# Shaping an antibody Fv against a bacterial phosphohydrolase

The starting design is an antibody Fv modelled against a bacterial phosphohydrolase. Its heavy chain (HC) and light chain (LC) are each numbered sequentially.

Target sequence: MSEVPLTSTVTCPNCGKKTEETMPEDSCQYFWECPHCGEVLKAKQEDCCVFCSYGDTACPPVQQDQHCC

Starting design: VH: EVQLVESGPALVKPTQTLTLTCSFSGFSLSDGYIIMSWIRQPPGKALEWLALIVAFRRSSYITYSSSLKTRLTISKDTSKSQVVLTMTNMDPVDTATYYCARISRGRFSLTFYVDLWGRGTLVTVSS VL: QPVLTQPPSASGTPGQRVTISCSGSSSSFSRQYISWYQQVPGTAPKLLIYGNSKRASGVPDRFSGSKSATSASLAISGLQSEDEADYYCAAFDFYDDVPNVFGGGTKLTVL

Modelled complex:
């Protein structure tokens, strides 16, 4: 049974706006396009998932102690 | 059926600009984007990566081979399901088979790999 | 530009096990994932192995891959005549703008 949240609020570092995203349940998403300004993000060097880098909630696999890297 | 089809000229003269189009069909964007690449192979020689585009609805993330980046442009037309490569100032050494490729990602690893290749199109650069 | 080095050729007889190496010259190699491609002459390449060791769909289990910090290997056990082809390793990476690269290729001859 998955008990992990499936949503994350991403703060765009370019425009500062916040967007609530529904995350894939069974994968680690690497790229994200800001719906407000079009800025494309990739996961930071220490992360394997864009939600771990810029969101308030980690990707579901990371929440469940799976390795995205 | 999932397919990638390259199109463009078979013969180009030195100094001319090559434009190649990759048409793709039979698959959808699972993460809201698609990753496409161009790879070439001179006759009897190794594969050489040229360019990659991560195509979103509005924007793109693009990378080029460092040795060729001043000559290359990759772009998309998502309404036509196409990716376009332009290569300027062609020379006989650029004679090669040019492949369109799709890049996929492992679900639980930071691995990227070519999971689908086009059949390739031979481009000959000759006076 | 980073280089993946492969032996230019390898050979074996039917039933033997052969390995093809792929070594990286860049400091990033240890963290990179390697994929392997088979190219029968006159055709496009096809994926054999991704993520260092995972077989693509439809690839026989006699093909296997492994990787260390400095080298990757493709192994073919129970060698068959249809395995005669060119084999390429590759690394695709978005980390710090490291360029994507193919190895130089290995021509496998089945004697």
């Amino acid at each position: 049974m998955s008990e992990v949240p499936l949503t994350s609020t991403v703060t765009c570092p370019n425009c500062g706006k916040k967007t609530e995203e529904t995350m894939p349940e069974d994968s680690c998403q690497y790229f994200w396009e800001c719906p407000h300004c079009g800025e494309v993000l990739k996961a930071k060097q220490e992360d394997c998932c864009v939600f771990c880098s810029y969101g308030d909630t980690a990707c579901p696999p990371v929440q469940q102690d799976q390795h995205c890297c | 059926e999932v397919q990638l089809v390259e199109s463009g000229p078979a013969l180009v003269k030195p100094t001319q600009t090559l434009t190649l189009t990759c048409s793709f069909s039979g698959f959808s964007l699972s993460d809201g984007y698609i990753i496409m690449s161009w790879i070439r192979q001179p006759p009897g020689k190794a594969l050489e990566w040229l360019a990659l585009i991560v195509a979103f609805r509005r924007s793109s993330y693009i990378t080029y081979s460092s040795s060729l980046k001043t000559r290359l442009t990759i772009s998309k037309d998502t309404s036509k399901s196409q990716v376009v490569l332009t290569m300027t100032n062609m020379d006989p050494v650029d004679t090669a088979t040019y492949y369109c490729a799709r890049i996929s990602r492992g679900r639980f690893s930071l691995t990227f790999y070519v999971d689908l290749w086009g059949r390739g199109t031979l481009v000959t650069v000759s006076s | 530009q980073p280089v993946l080095t492969q032996p230019p050729s390898a050979s074996g007889t039917p039933g033997q096990r052969v390995t093809i190496s792929c070594s990286g010259s860049s400091s990033s190699f240890s963290r990179q994932y390697i994929s392997w491609y088979q190219q029968v002459p006159g055709t496009a390449p096809k994926l054999l192995i991704y993520g260092n060791s995972k077989r693509a769909s439809g690839v026989p289990d006699r093909f296997s891959g492994s990787k260390s910090a400095t080298s990757a290997s493709l192994a073919i056990s129970g060698l068959q005549s249809e395995d005669e082809a060119d084999y390429y390793c590759a690394a695709f990476d978005f980390y710090d703008d490291v360029p994507n690269v193919f190895g130089g290729g290995t021509k496998l001859t089945v004697l």

All structures and effects here come from structure prediction rather than measurement, and real binding may differ.

HC Y33, V54, F56 and Y61 gather with LC F94 around target F31, on a strand. Nearby, HC R58 and S59 hydrogen-bond to target E33. CDR-H3 lies across the target loops carrying D26, C28, Y30, C48 and C68, while LC Y95 rests against target Q45. Each step mutates the incumbent, the best design so far.

## The heavy-chain loops

Problem: What follows from mutating HC R to D at position 105, in CDR-H3?

Solution: The design is predicted to bind more tightly and becomes the incumbent. Arginine hydrogen-bonds to the backbone of target C28 and C48, whereas aspartate holds no lasting contact. However, HC Y33 now meets target Q29 and bonds to the target F31 backbone, and HC S109 pairs backbones with target C68. The benefit may come from neighbours settling differently.

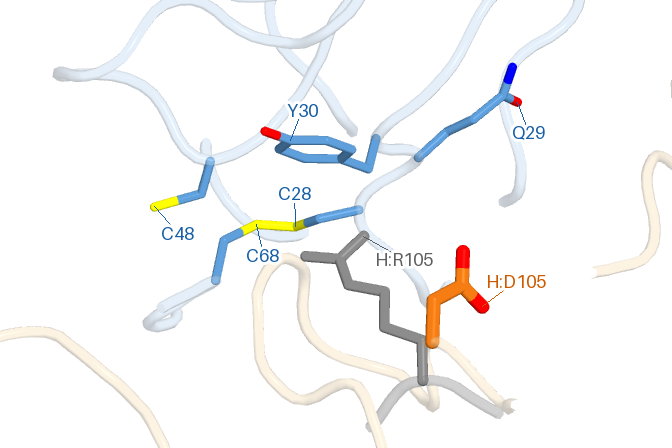
HC R to D at position 105, with the old side chain gray, the new one orange, and target C28, Q29, Y30, C48 and C68 blue. In every panel, a dashed line is a polar contact in that particular model; the description keeps to bonds found in a majority of the models.

Problem: How does HC G to K at position 32, in CDR-H1, fare?

Solution: Predicted binding is about the same, so the incumbent stays. Lysine reaches target Q29 where glycine has no stable partner, but a flexible chain against a polar residue probably adds little.

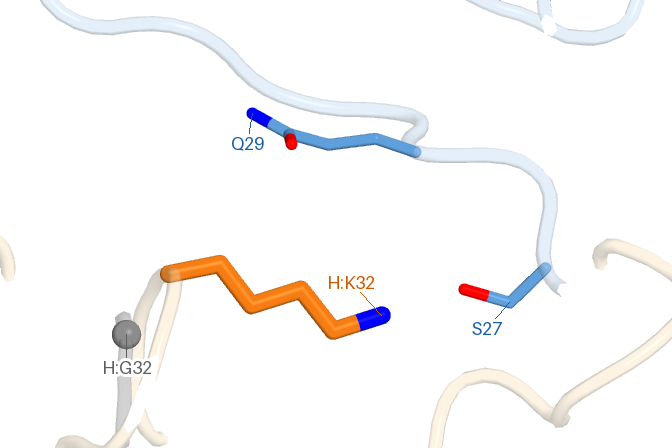
HC G to K at position 32, beside target S27 and Q29.

Problem: What about HC S to D at position 59, in CDR-H2?

Solution: This variant is predicted to bind far more weakly and is dropped. Serine bonds to target E33 through both backbone and hydroxyl. The mutant cannot be placed reliably, so repulsion between aspartate and that glutamate is only a plausible explanation.

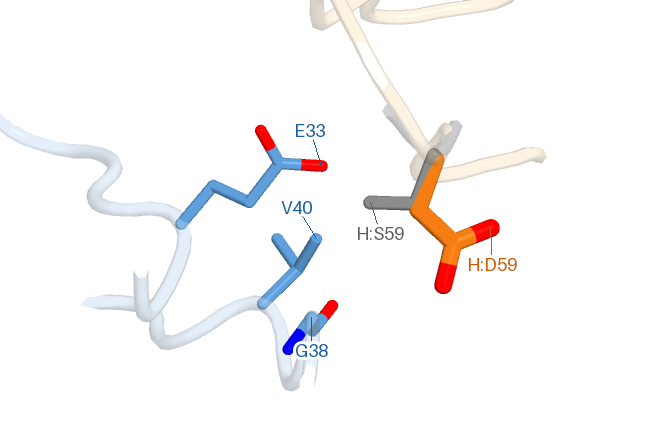
HC S to D at position 59, with target E33, G38 and V40.

## CDR-H3 and the light chain

Problem: What if CDR-H3 takes both HC F to L at position 108 and HC L to P at position 110?

Solution: Modelled affinity hardly moves, and neither mutation is kept. Leucine at HC 108 meets target P61 instead of H67 and C68. Proline retains target Y30 and C69 and adds C48, so the pair seems to trade one set of packing contacts for another.

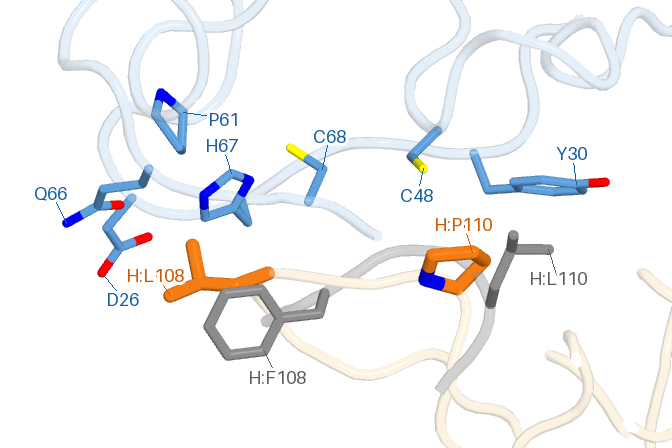
HC F to L at position 108 and L to P at position 110, with target Y30, C48, P61, H67 and C68.

Problem: What comes of pairing HC L to P at position 110 with LC S to G at position 30, in CDR-L1?

Solution: The incumbent remains, as expected binding is similar. Proline again adds target C48 to its contacts with Y30 and C69. Neither residue at LC 30 engages the target consistently.

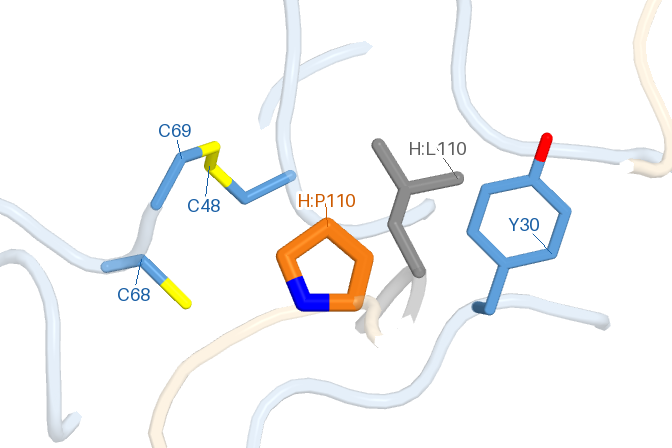
HC L to P at position 110, among target Y30, C48, C68 and C69.

Problem: What does LC Y to M at position 95, in CDR-L3, do?

Solution: It leaves predicted binding essentially unchanged and is set aside. Tyrosine lies against target K44 and Q45 and bonds to their backbone, while methionine keeps only the Q45 packing. Those hydrogen bonds appear dispensable, perhaps because water can replace them.

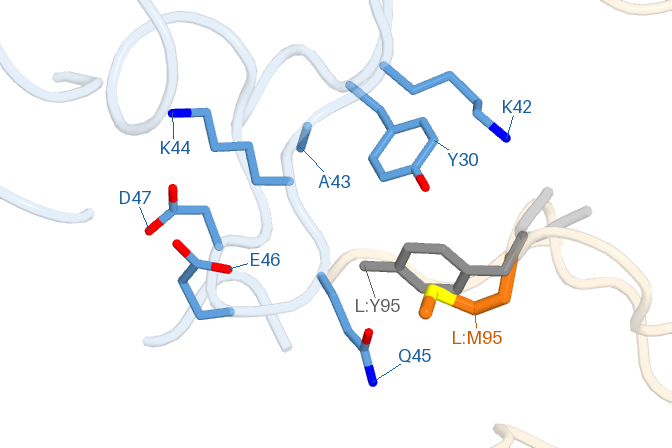
LC Y to M at position 95, near target K42, K44 and Q45.

## CDR-H2 and the target strands

Problem: How do HC F to Q at position 56 and HC S to E at position 59 act together?

Solution: With both, the design is predicted to bind much more weakly, and the incumbent stands. Glutamine keeps target E33 and V40 but loses the aromatic contact with F31. Glutamate gives up serine's side-chain bond and brings negative charge against target E33. HC Y33 and Y61 lose their bonds to target F31 and K42, although HC Y33 gains target W32 and HC R57 bonds to target E33. Either mutation could be responsible.

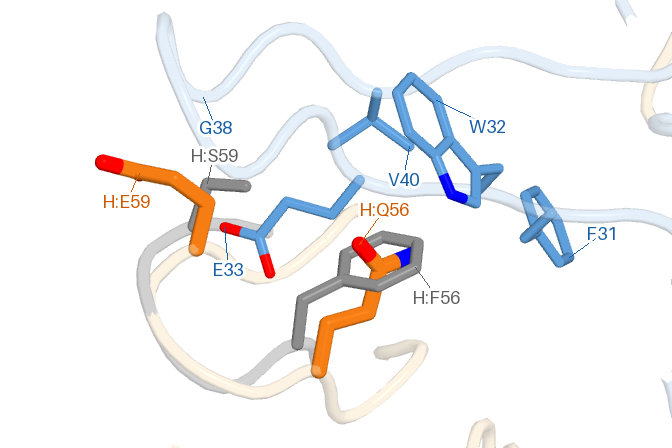
HC F to Q at position 56 and S to E at position 59, with target F31, W32, E33, G38 and V40.

Problem: What is the effect of HC Y to P at position 61?

Solution: Computed binding is far weaker, so tyrosine stays. Its ring lies against target F31 and K42, and it hydrogen-bonds to K42. Proline has neither aromatic ring nor hydroxyl and may distort the backbone, though the mutant's placement is too uncertain to tell.

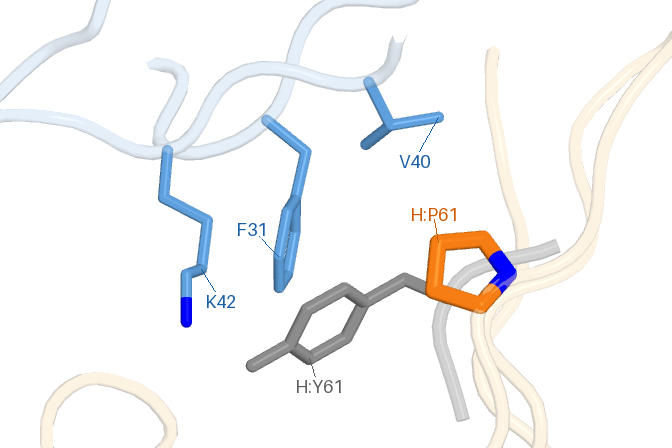
HC Y to P at position 61, with target F31, V40 and K42.

Problem: Does HC R to M at position 58 change anything?

Solution: The mutant is predicted to bind about as tightly and is not adopted. Both residues touch target E33 and bond to it through their backbone. Methionine exchanges a hydrogen bond to the target P35 backbone for packing against P35 and G38, apparently an even trade.

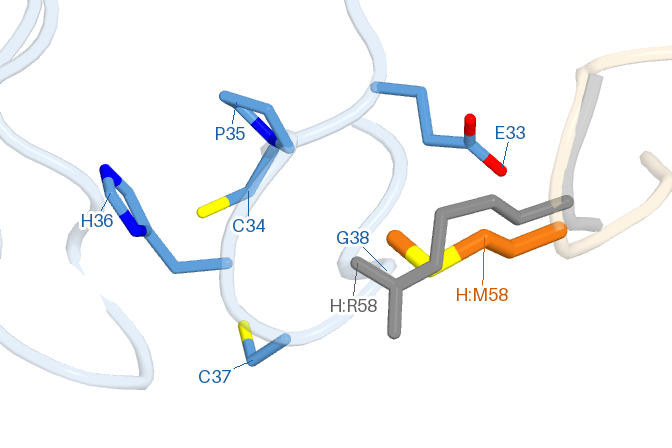
HC R to M at position 58, beside target E33, P35 and G38.

Problem: What happens with HC R to L at position 58 plus HC L to P at position 110?

Solution: The pair is predicted to bind more tightly, and both enter the incumbent. Like methionine, leucine covers target P35 and G38, and HC R57 now adds a backbone bond to target E33. Proline exchanges target Y30 for C48 while keeping C69. Closer nonpolar fit may help, but neither mutation is tested alone, so the credit cannot be divided.

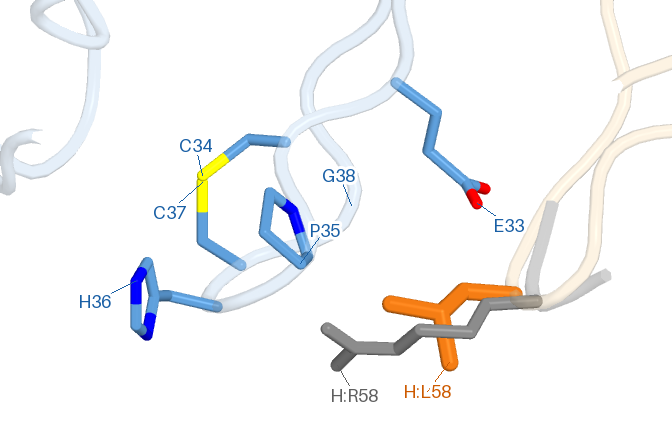
HC R to L at position 58, beside target E33, P35 and G38.

## Around target Y30 and F31

Problem: Where do HC S to F at position 59 and HC F to Y at position 112, in CDR-H3, lead?

Solution: Predicted affinity falls sharply, and both are discarded. Phenylalanine at HC 59 touches target F31, E33 and V40 but lacks serine's hydroxyl bond. HC R57 loses its bond to target E33, and HC L58 its packing against target E33 and P35, although HC F56 gains target W32. Tyrosine at HC 112 no longer holds target Y30. Crowding in CDR-H2, the lost aromatic contact or both may be the cause.

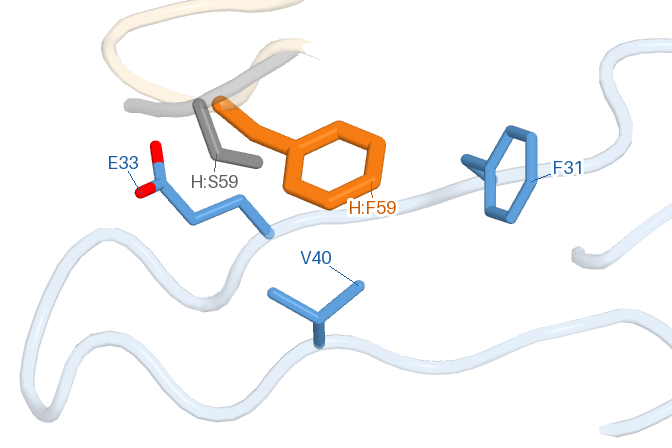
HC S to F at position 59, with the old binder laid onto the new pose beside target F31, E33 and V40.

Problem: How does the design respond to HC Y to R at position 33, in CDR-H1?

Solution: No real change in binding is predicted, and tyrosine is retained. Arginine preserves packing against target Q29 and F31 but drops the bonds to the Y30 and F31 backbone, suggesting that a long side chain can stand in for the ring.

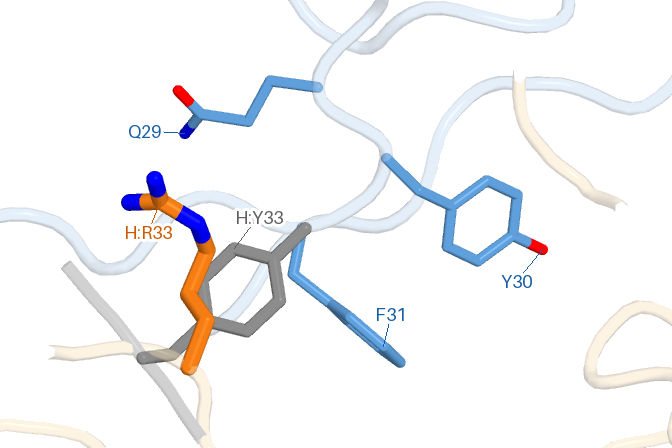
HC Y to R at position 33, with target Q29, Y30 and F31.

Problem: What results from HC D to K at position 105?

Solution: Lysine joins the incumbent, since this design is predicted to bind more tightly. Aspartate only grazes target C28 and Y30, whereas lysine bonds to the C28 backbone and lies along Y30. HC F108 gains target S27, while HC Y33 loses target Q29 and its bonds to the target backbone. Because aspartate itself outperforms arginine, charge alone is an unlikely explanation; lysine's slimmer tip may fit more easily.

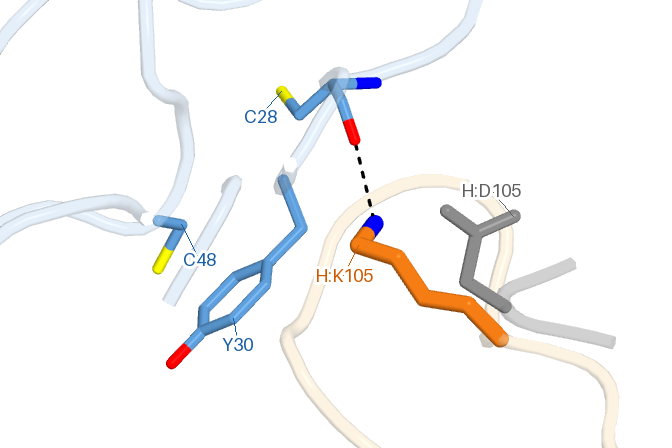
HC D to K at position 105, with target C28, Y30 and C48.

## The rim of the interface

Problem: On this incumbent, what does HC G to K at position 32 do?

Solution: Expected binding stays level, and glycine remains. Here neither residue keeps hold of the target, which fits a peripheral position.

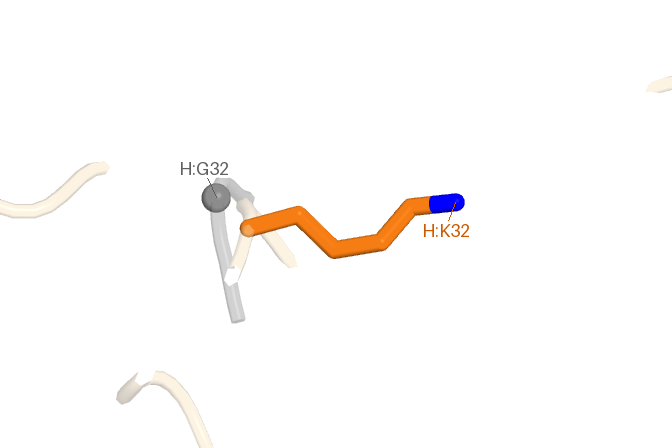
HC G to K at position 32, with no target residue close enough to draw.

Problem: What about LC Y to F at position 95?

Solution: The two designs are predicted to bind comparably, so the incumbent holds. Either ring rests against target Q45, again suggesting that the hydroxyl matters little.

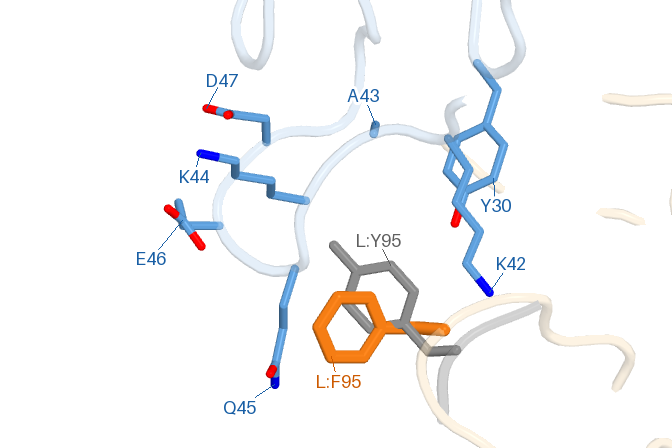
LC Y to F at position 95, near target K42, K44 and Q45.

Problem: How does LC R to V at position 31, in CDR-L1, compare?

Solution: Modelled binding is much the same, and valine is not carried forward. Arginine merely brushes target Q45, and valine has no persistent contact. A salt bridge appears between LC D96 and target K42 without evident net benefit.

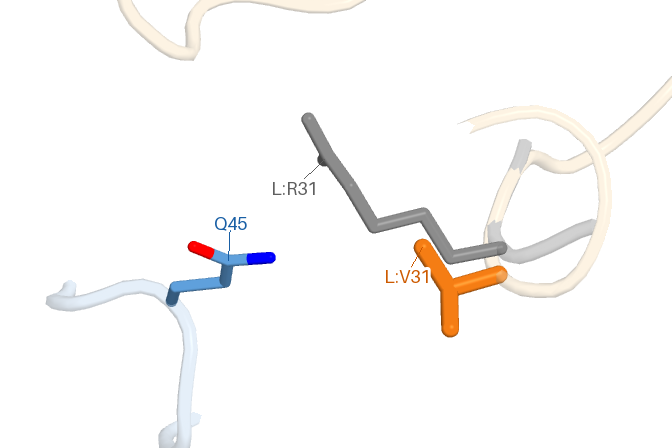
LC R to V at position 31, with target Q45.

## The whole interface

The best design carries HC R to L at position 58, R to K at position 105 and L to P at position 110. It is predicted to bind far more tightly than the start, with moderate confidence in the modelled interface.

Final design: VH: EVQLVESGPALVKPTQTLTLTCSFSGFSLSDGYIIMSWIRQPPGKALEWLALIVAFRLSSYITYSSSLKTRLTISKDTSKSQVVLTMTNMDPVDTATYYCARISKGRFSPTFYVDLWGRGTLVTVSS VL: QPVLTQPPSASGTPGQRVTISCSGSSSSFSRQYISWYQQVPGTAPKLLIYGNSKRASGVPDRFSGSKSATSASLAISGLQSEDEADYYCAAFDFYDDVPNVFGGGTKLTVL

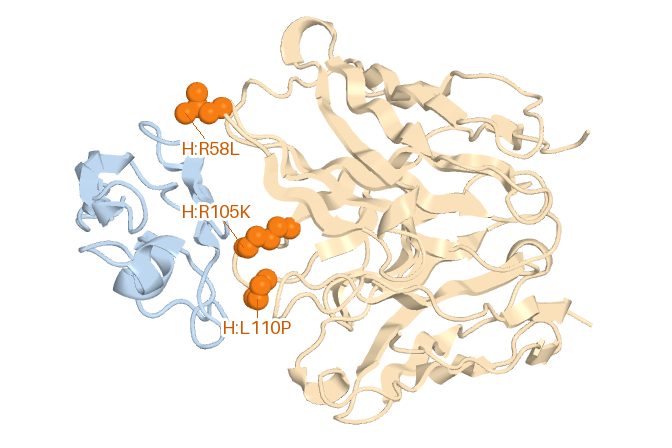
The final complex, with the target pale blue, the binder pale orange and side chains that differ from the start as orange spheres.

The predictions favor aromatic and nonpolar cover for target F31 and Y30, supplied by HC V54, F56, Y61 and F112 and LC F94, although only HC Y61 is tested alone. Beside target E33, they favor backbone hydrogen bonds from CDR-H2 and a small hydroxyl side chain at HC 59. They also prefer lysine at HC 105, reaching the target C28 backbone, and leucine at HC 58 together with proline at HC 110.

HC 32, HC 33, LC 31 and LC 95 tolerate the substitutions tried without predicted gain. The predictions argue against proline at HC 61 and aspartate at HC 59 and, less certainly because they come in paired mutations, against glutamate or phenylalanine at HC 59, glutamine at HC 56 and tyrosine at HC 112.